The target was a uracil DNA glycosylase superfamily protein from Sphingomonadales, possibly a single domain of it.

Target sequence: MAALPNLQIVVALGQVAHQSAVKVMGGRLPKATFAHGAEHRMPDGRILIDSYHPSRYNQNTGRIDDAMFEAVFARAVALRQMS

Starting nanobody, numbered sequentially along the chain: QVQLQESGGGLVQPGGSLRLSCAASGRIRSIKFSSWFRQAPGKEREFVAVADESDGRIFYADSVQGRFTVSRDDAKNTVYLQMNSLKPEDTAVYYCAILGDIGSDIYQLYWGQGTQVTVSS

A model of the two together, with the target as the first chain:
């Protein structure tokens, strides 16, 4: 059986976007608490990943210094390898 | 509902070239990242390349640096991966992944279905 290549991942930048995304995706606050890099499995079947807005804290990656990339793609690769 | 489909894969001899395309079935409002990943049989899916569409910076995995090039044609809503000097180790299913804005600092990650690249004599 082939892996599921279309895992739906949504990224929220910051607390306000997170709260909006959680509500739209059928989740509940405060159980889905915002934290940079946190993953939330939403009732609509999607995974919500939280990220800070881009900042200098994420510039230590060497090649990619965007906080969004670190929160999403590095984790998305890990999630795909576990499936 | 946006779906991605890769194309351009196939069988090629070592040293050859292929250009992969990744076309979206619908409009992606504003693309933040366009990226490529690959997975060989029995191996972990690995990063190949990513373009940061906000500033034009492009990052490649060490194994493909200098041989692969990412580009995009906004008018066609298509992302490309030009693969030159192909090696048997490049044999894999190649996936595109696009992170697109869906409003209010919320982004959705779209993945393609994959296209097979086989480099063999």
């Amino acid at each position: 059986m082939a892996a599921l290549p279309n895992l739906q991942i949504v990224v929220a930048l910051g607390q306000v976007a997170h709260q909006s995304a959680v509500k739209v995706m059928g989740g509940r606050l405060p159980k889905a608490t915002f934290a940079h890099g946190a993953e939330h499995r939403m009732p609509d079947g999607r995974i919500l990943i939280d990220s800070y807005h881009p900042s200098r804290y994420n510039q230590n990656t060497g090649r990619i210094d965007d906080a969004m990339f670190e929160a999403v793609f590095a984790r998305a690769v890990a999630l795909r390898q576990m499936s | 509902q946006v779906q991605l489909q890769e194309s351009g894969g196939g069988l090629v001899q070592p040293g050859g070239s292929l250009r992969l395309s990744c076309a979206a079935s619908g409009r992606i409002r504003s693309i933040k990242f366009s990226s490529w990943f690959r997975q060989a049989p029995g191996k972990e899916r690995e990063f190949v390349a990513v373009a940061d569409e906000s500033d034009g910076r492009i990052f490649y995995a060490d194994s493909v640096q200098g041989r692969f090039t990412v580009s995009r044609d906004d008018a066609k809503n298509t992302v490309y991966l030009q693969m030159n000097s192909l090696k048997p180790e490049d044999t894999a299913v190649y996936y595109c992944a696009i992170l697109g804005d869906i409003g209010s600092d919320i982004y959705q990650l779209y993945w393609g279905q994959g296209t097979q690249v086989t480099v063999s004599s």

All structures and outcomes described here came from computational prediction, and none was measured in an experiment.

## Mutant 1: R29G

R29G appeared to have no effect on predicted binding. Position 29 lay in the binder's CDR1, where neither arginine nor glycine made a lasting contact with the target. The pose shifted, bringing binder Ile106 against target Ser20 and taking binder Arg45 off target Arg80. The long, charged side chain at position 29 seemed dispensable, but removing it offered no advantage, and the starting design remained the parent sequence.

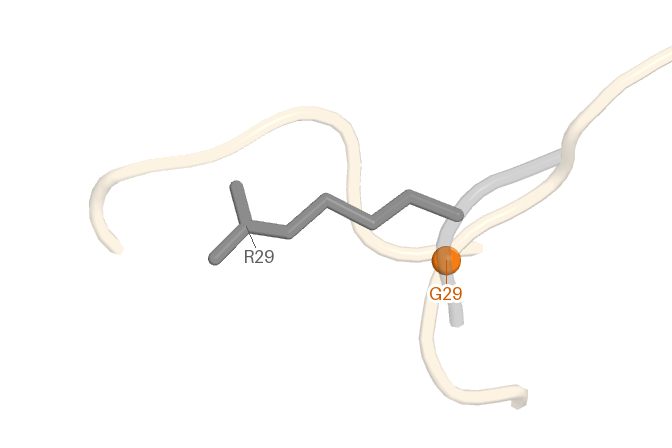
R29G, with no target residue near enough to draw; in the close-ups, the old side chain is gray, the new one orange and target residues blue. Throughout, dashed lines are the polar contacts of just the one model drawn; the text counts only contacts that most of the models share.

## Mutant 2: L99V

Incorporating L99V was predicted to reduce affinity. Leu99, in the binder's CDR3, had lightly touched target Val11, Met68 and Val72, whereas valine rested against target Phe73. Elsewhere, binder Gln1 gained a hydrogen bond to target Gln8, and binder Arg45 left target Arg80. The contacts did not clearly explain the loss, although the shorter, beta-branched valine may have filled this hydrophobic space less well. The mutation was dropped.

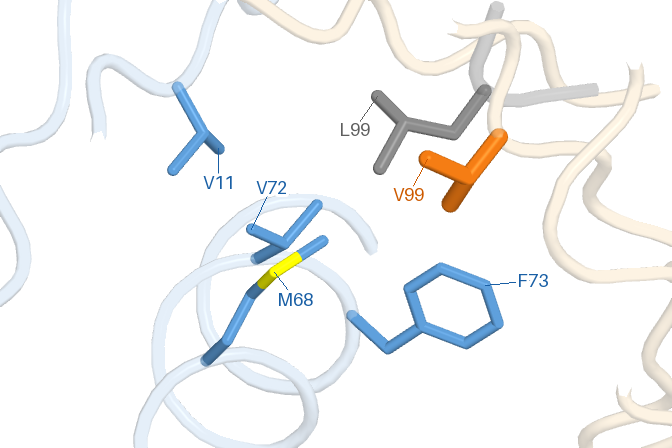
L99V with target Val11, Met68, Val72 and Phe73.

## Mutant 3: S35E

For S35E, the predicted outcome was no change in affinity. Ser35 in the binder's CDR1 had only grazed target Phe73, and in a shifted pose the glutamate grazed target Phe69 instead. Binder Leu99 settled onto target Val11, while binder Phe33 lost target Met68 and binder Arg45 lost target Arg80. These aromatic neighbors offered no charge to complement a carboxylate, but the rearrangement apparently accommodated it. The parent sequence was kept.

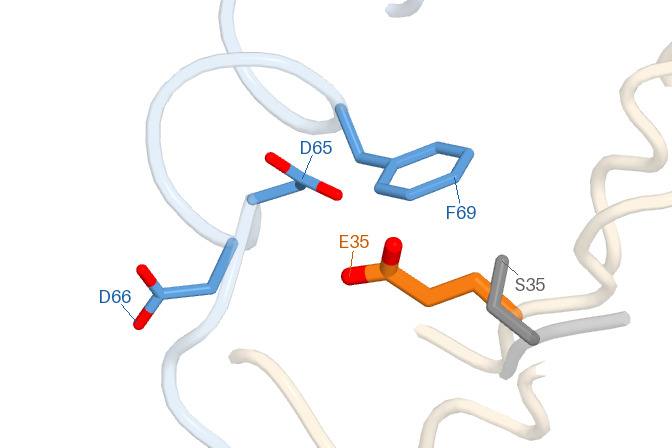
S35E with target Asp65, Asp66 and Phe69, the old binder laid onto the new pose.

## Mutant 4: D105Q

With D105Q in place, the binder was predicted to underperform the parent sequence. Asp105 in CDR3 had formed a backbone-to-backbone hydrogen bond with target Leu13 and lain against both that residue and target His53. The mutant could not be placed reliably on the target, so its contacts were unknown. Glutamine could in principle make the same backbone bond, which suggested that the short, acidic side chain itself mattered, perhaps by suiting the histidine or shaping the loop. Asp105 was retained.

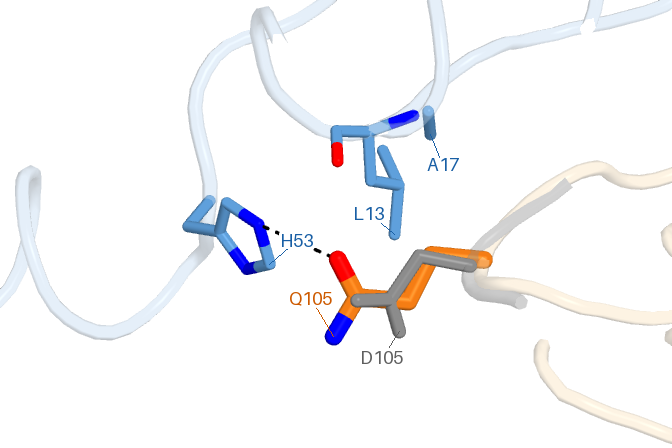
D105Q with target Leu13, Ala17 and His53.

## Mutant 5: Y107S

Y107S appeared to severely impair modelled binding. Tyr107 in the binder's CDR3 had paired its backbone with that of Val11, in a target strand, while its ring lay against target Leu13 and Met68. No dependable pose emerged with serine. A small polar side chain could not cover those hydrophobic residues, and losing that cover may also have loosened the backbone pairing. The mutation was discarded.

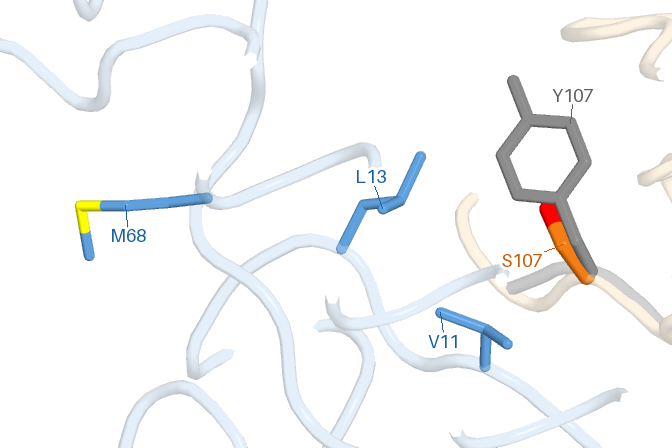
Y107S with target Val11, Leu13 and Met68.

## Mutant 6: F33R

Incorporating F33R was not expected to alter affinity. Phe33 in the binder's CDR1 had nestled among target Met68, Phe69 and Phe73. Arginine instead formed salt bridges with target Asp65 and Asp66, and the pose moved. Binder Phe37 reached target Glu70, binder Arg45 exchanged target Arg80 for Phe73 and Ala74, and binder Val50 lost target Phe69. Charge pairing at the acidic patch seemed to make up for the lost hydrophobic contacts without surpassing them, so the parent sequence kept Phe33.

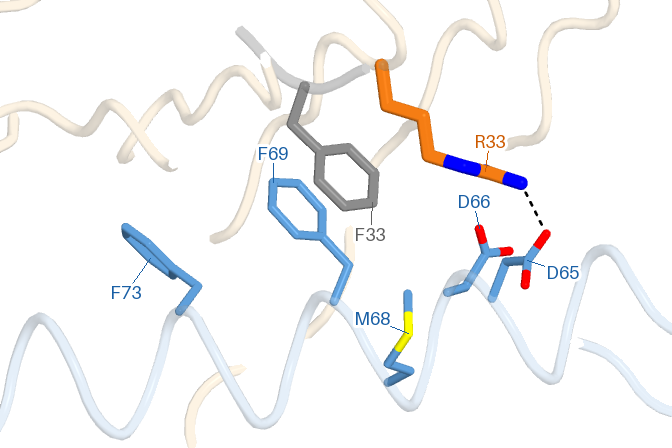
F33R with target Asp65, Asp66, Met68, Phe69 and Phe73.

## Mutant 7: F33S and A97T

For F33S and A97T together, the prediction was a loss of affinity. The pair removed the CDR1 ring that had met target Met68, Phe69 and Phe73, and enlarged Ala97, a CDR3 residue that had just brushed target Phe73. The mutant's placement was uncertain. Serine offered neither the hydrophobic surface of phenylalanine nor the charge of arginine, and threonine might have crowded target Phe73. Neither mutation was tested alone, so the cause remained open, and both were dropped.

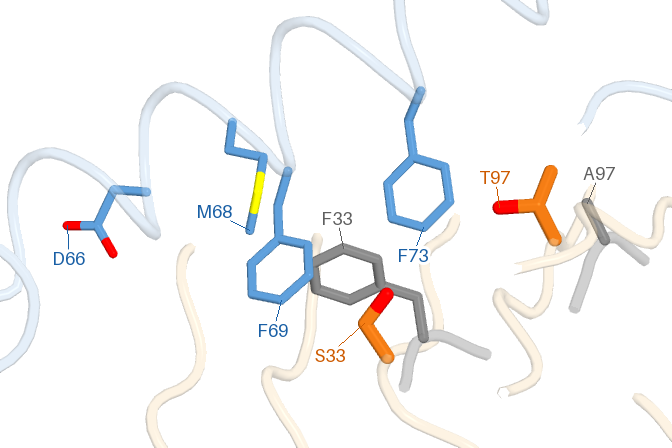
F33S and A97T with target Asp66, Met68, Phe69 and Phe73.

## Mutant 8: S35G

With S35G in place, the binder was predicted to outbind the parent sequence. Like serine, glycine at this CDR1 position made only slight contact with target Phe73, but the pose around it changed. Binder Phe33 left target Met68 and met Leu13 and Pro54, and binder Phe37 gained target Ala74. Binder Arg45 came away from the like-charged target Arg80, and binder Val50 from target Phe69. The benefit was probably indirect, with glycine's small size or flexibility letting its neighbors settle differently. This mutant became the parent sequence.

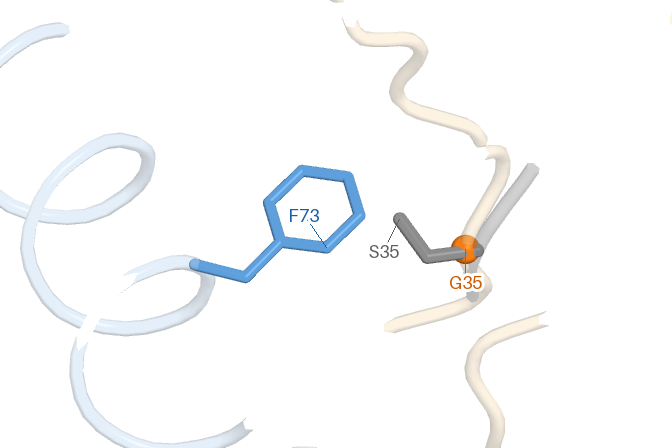
S35G with target Phe73, the old binder laid onto the new pose.

## Mutant 9: I106V

I106V appeared to leave predicted binding unchanged. Ile106 in the binder's CDR3 had leaned on Ala17, Ser20 and Ala21 in a target helix. Valine, one carbon smaller, kept the alanines and lost Ser20. Either branched hydrophobic residue seemed adequate for this surface of small side chains, and the extra reach to the serine apparently counted for little. The mutation was not carried forward.

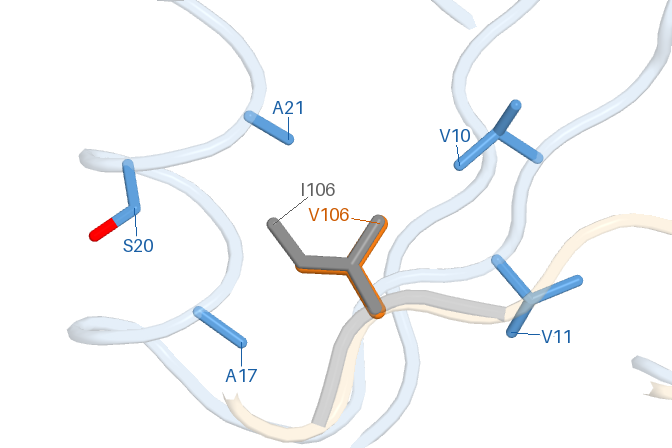
I106V with target Val10, Val11, Ala17, Ser20 and Ala21.

## Mutant 10: R57L and Y107T

Incorporating R57L and Y107T was predicted to reduce affinity sharply. Arg57 in the binder's CDR2 had hydrogen-bonded to target Gln59 and the backbone of target Pro54, which a leucine side chain could not do. Binder Tyr107 had paired with the backbone of target Val11 and covered target Leu13. The mutant had no reliable pose. Given the earlier Y107S result, losing the ring might have been enough, but the two effects could not be separated. Neither mutation was kept.

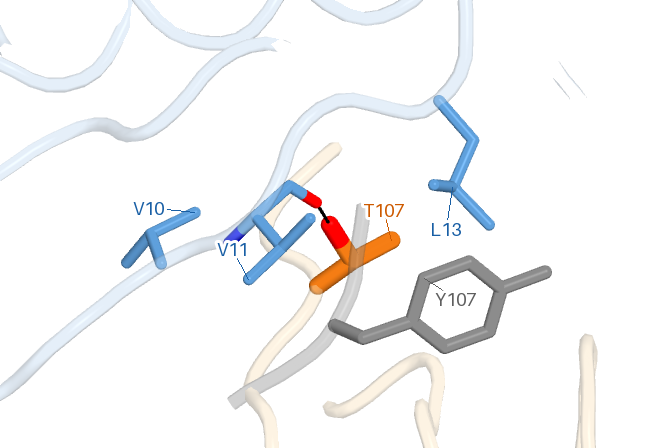
Y107T with target Val10, Val11 and Leu13.

## Mutant 11: K32L

For K32L, the computed outcome was a loss of affinity. In the parent sequence, Lys32 of CDR1 had no persistent target contact. Leucine reached target Leu13, but the neighboring binder Phe33 lost Leu13 and met target Phe73, while binder Ala97 lost Phe73. The new leucine may have competed with Phe33 for the same surface, so that an added hydrophobic contact displaced a more useful one. Lys32 stayed.

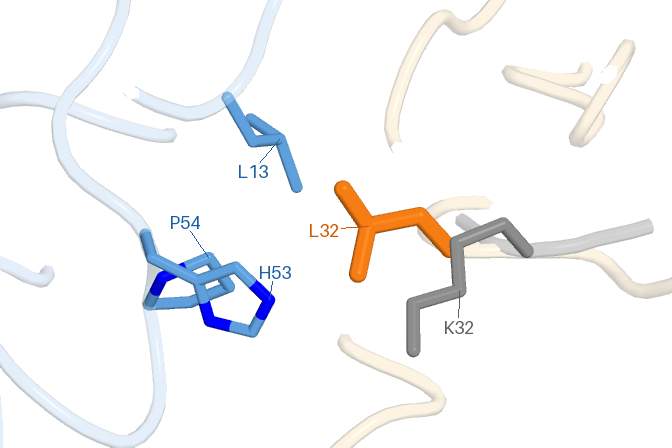
K32L with target Leu13, His53 and Pro54.

## Mutant 12: G35L

With G35L in place, the binder was predicted to match the parent sequence. Where the CDR1 glycine had skimmed target Phe73, leucine pressed against target Phe69. The pose shifted, bringing binder Phe47 and Val50 onto Phe69 as well, and binder Leu109 onto target Val72. In exchange, binder Phe33 lost target Pro54, binder Phe37 lost target Ala74, and binder Arg45 lost a hydrogen bond to target Gln81. Position 35 thus did not have to be small, and hydrophobic bulk seemed to support a comparable arrangement. Glycine was retained.

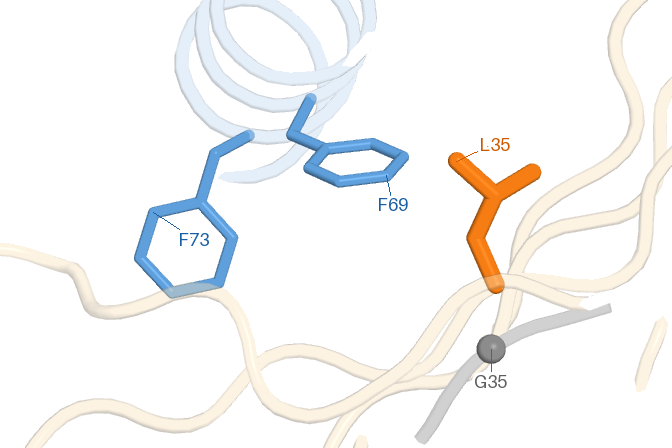
G35L with target Phe69 and Phe73.

## Mutant 13: Y107K

Y107K appeared to greatly weaken predicted binding. It removed the CDR3 tyrosine that had covered target Leu13 and hydrogen-bonded through its backbone to target Val11, and the resulting complex could not be modelled with confidence. Lysine had length but no flat ring, and it brought a charge to a hydrophobic site. Together with the serine and threonine mutants, this suggested a need for a broad, largely nonpolar side chain here. The parent sequence was unchanged.

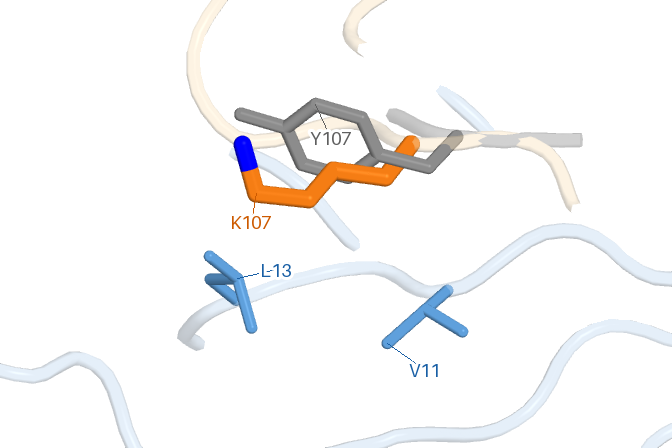
Y107K with target Val11 and Leu13.

## Mutant 14: L99F

Incorporating L99F was expected to reduce affinity substantially. In the parent sequence, Leu99 of CDR3 sat against both Val11 in the target strand and Phe73 in a target helix. Phenylalanine gave no trustworthy pose. It preserved the hydrophobic character, so its larger, rigid ring was the likelier problem. Since the smaller valine had also been unfavorable, this space seemed to select for size and shape. The mutation was dropped.

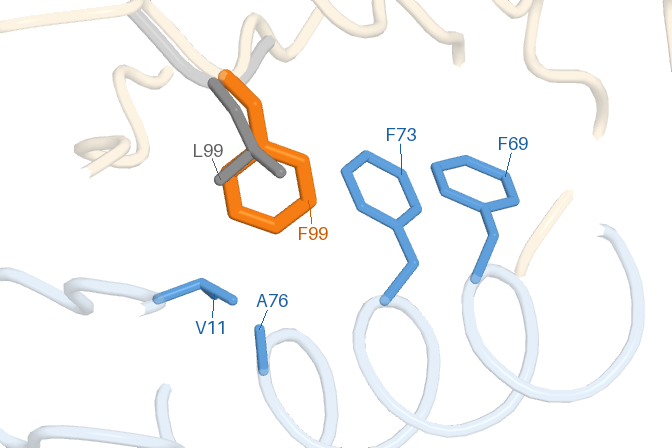
L99F with target Val11, Phe69, Phe73 and Ala76.

## Mutant 15: S54Y and D55T

For S54Y and D55T together, the predicted outcome was a gain of affinity. Neither original CDR2 residue had held a stable contact with the target. The new tyrosine lay against His53 in a target loop, and the threonine lightly touched target Pro54, Ser55, Arg56 and Gln59. Binder Val50 also gained target Glu70, and binder Phe59 gained target Ala67 and Glu70. The added aromatic contact, the removal of a negative charge and the closer fit of CDR2 could each have helped, so neither mutation could be credited alone. Both entered the parent sequence.

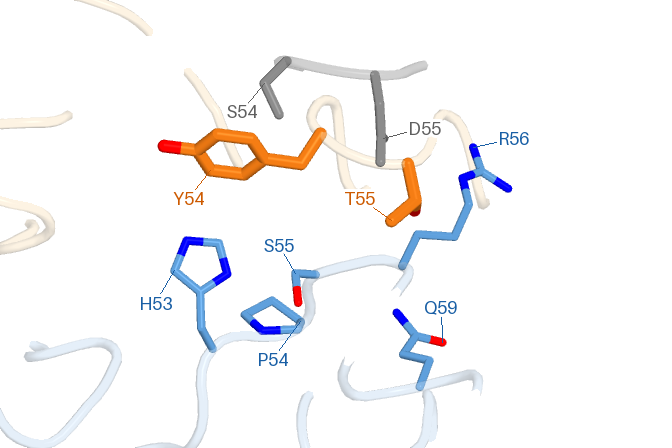
S54Y and D55T with target His53, Pro54, Ser55, Arg56 and Gln59.

## Mutant 16: D52N

With D52N in place, the binder was modelled as outbinding the parent sequence. Asp52 in CDR2 had made only glancing contact with target Pro54 and Gln59. Asparagine formed a hydrogen bond to the backbone of Pro54, while elsewhere binder Arg45 lost target Val77. Proline's backbone offers a carbonyl acceptor, to which an amide can donate and a charged carboxylate cannot. That match probably explained the gain from such a small change, and the mutation was carried forward.

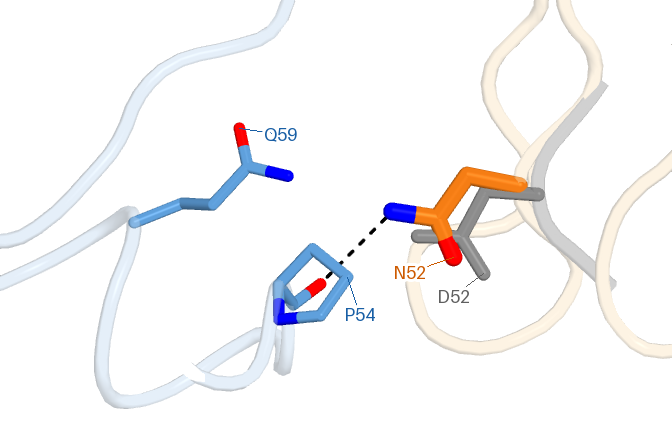
D52N with target Pro54 and Gln59.

## Mutant 17: L99F with the revised CDR2

L99F, tested on the updated parent sequence, appeared to severely impair predicted binding. The CDR3 phenylalanine kept leucine's contacts with target Val11 and Phe73 and extended to Ala76 and Val77, but the pose shifted. Binder Phe33 exchanged target Leu13 and Pro54 for Phe73, which binder Phe37 lost. Binder Asn52 met target Phe69, and binder Tyr54 met target Leu13. The ring seemed to win its extra contacts by pushing the surrounding interface out of position. Leu99 was retained.

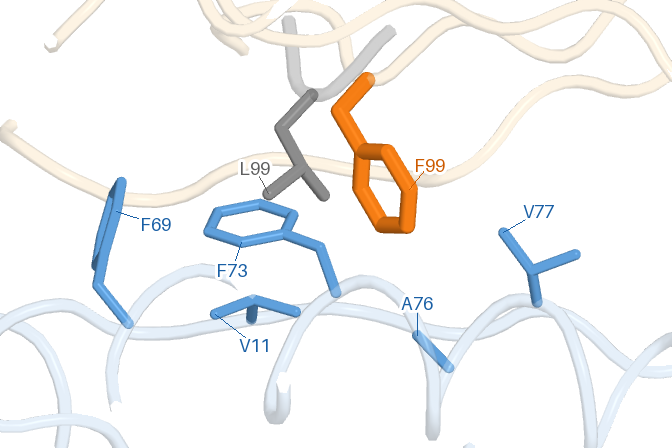
L99F with target Val11, Phe69, Phe73, Ala76 and Val77.

## Mutant 18: S34M

Incorporating S34M was predicted to leave affinity as it was. Serine and methionine at this CDR1 position both made only marginal contact with target Phe73. The longer, hydrophobic side chain found no new partner, perhaps because it was not directed into the interface. The mutation was not adopted.

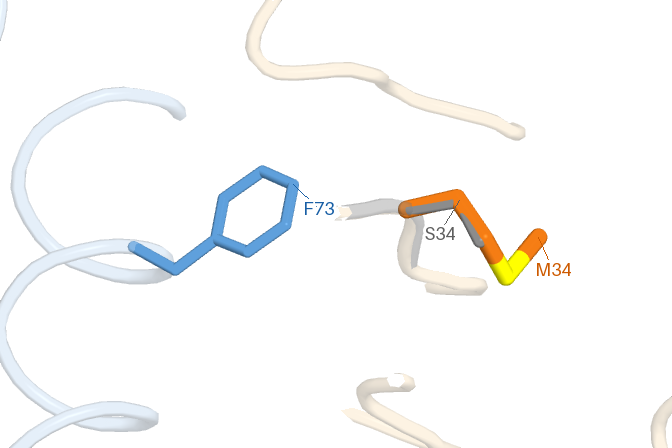
S34M with target Phe73.

## Final design and target preferences

The best design was mutant 16, which carried S35G, D52N, S54Y and D55T. It was predicted to bind far better than the starting nanobody, with a confidently modelled interface.

Final sequence: QVQLQESGGGLVQPGGSLRLSCAASGRIRSIKFSGWFRQAPGKEREFVAVANEYTGRIFYADSVQGRFTVSRDDAKNTVYLQMNSLKPEDTAVYYCAILGDIGSDIYQLYWGQGTQVTVSS

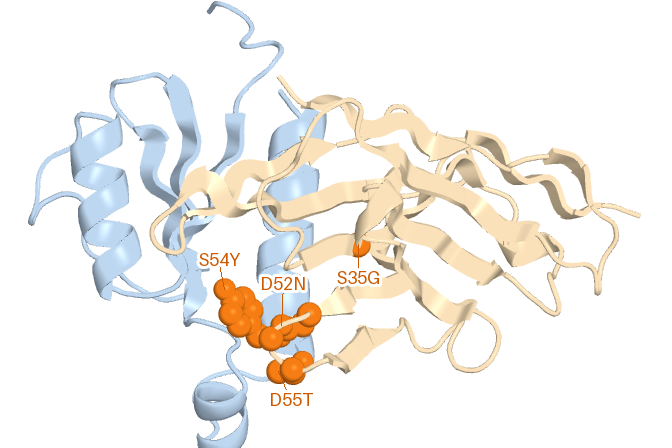
The whole final complex, with the target pale blue, the binder pale orange and side chains that differ from the start shown as orange spheres.

The predictions favored a CDR3 that ran along the target strand, with binder Asp105, Tyr107 and Leu109 hydrogen-bonding backbone to backbone with target Leu13, Val11 and Ile9, respectively. Side chains mattered too: aspartate was preferred at 105, where it hydrogen-bonded to target His53, and tyrosine at 107, over target Leu13. Position 99 called for leucine between target Val11 and Phe73, whereas 106 accepted isoleucine or valine.

The target helix bearing Phe69, Phe73 and Val77 was covered by hydrophobic binder residues, including Phe33, Phe37, Val50, Ala97, Leu109 and Trp111. Of these, only position 33 was varied alone, and arginine was tolerated there, pairing with nearby target aspartates. Glycine was favored over serine at binder position 35, with leucine a comparable alternative.

Around target His53, Pro54 and Gln59, the predictions favored a hydrogen-bond donor at binder position 52 and the combination of Tyr54 and Thr55. Binder Arg57 bonded to target Gln59 and formed a salt bridge with target Asp66, although its contribution was never isolated.

The predictions argued against small or charged replacements for binder Tyr107, glutamine at 105, valine or phenylalanine at 99, and leucine at 32. Added hydrophobic contact was unfavorable at 32 and 99, where it appeared to displace neighbors that already fitted the target.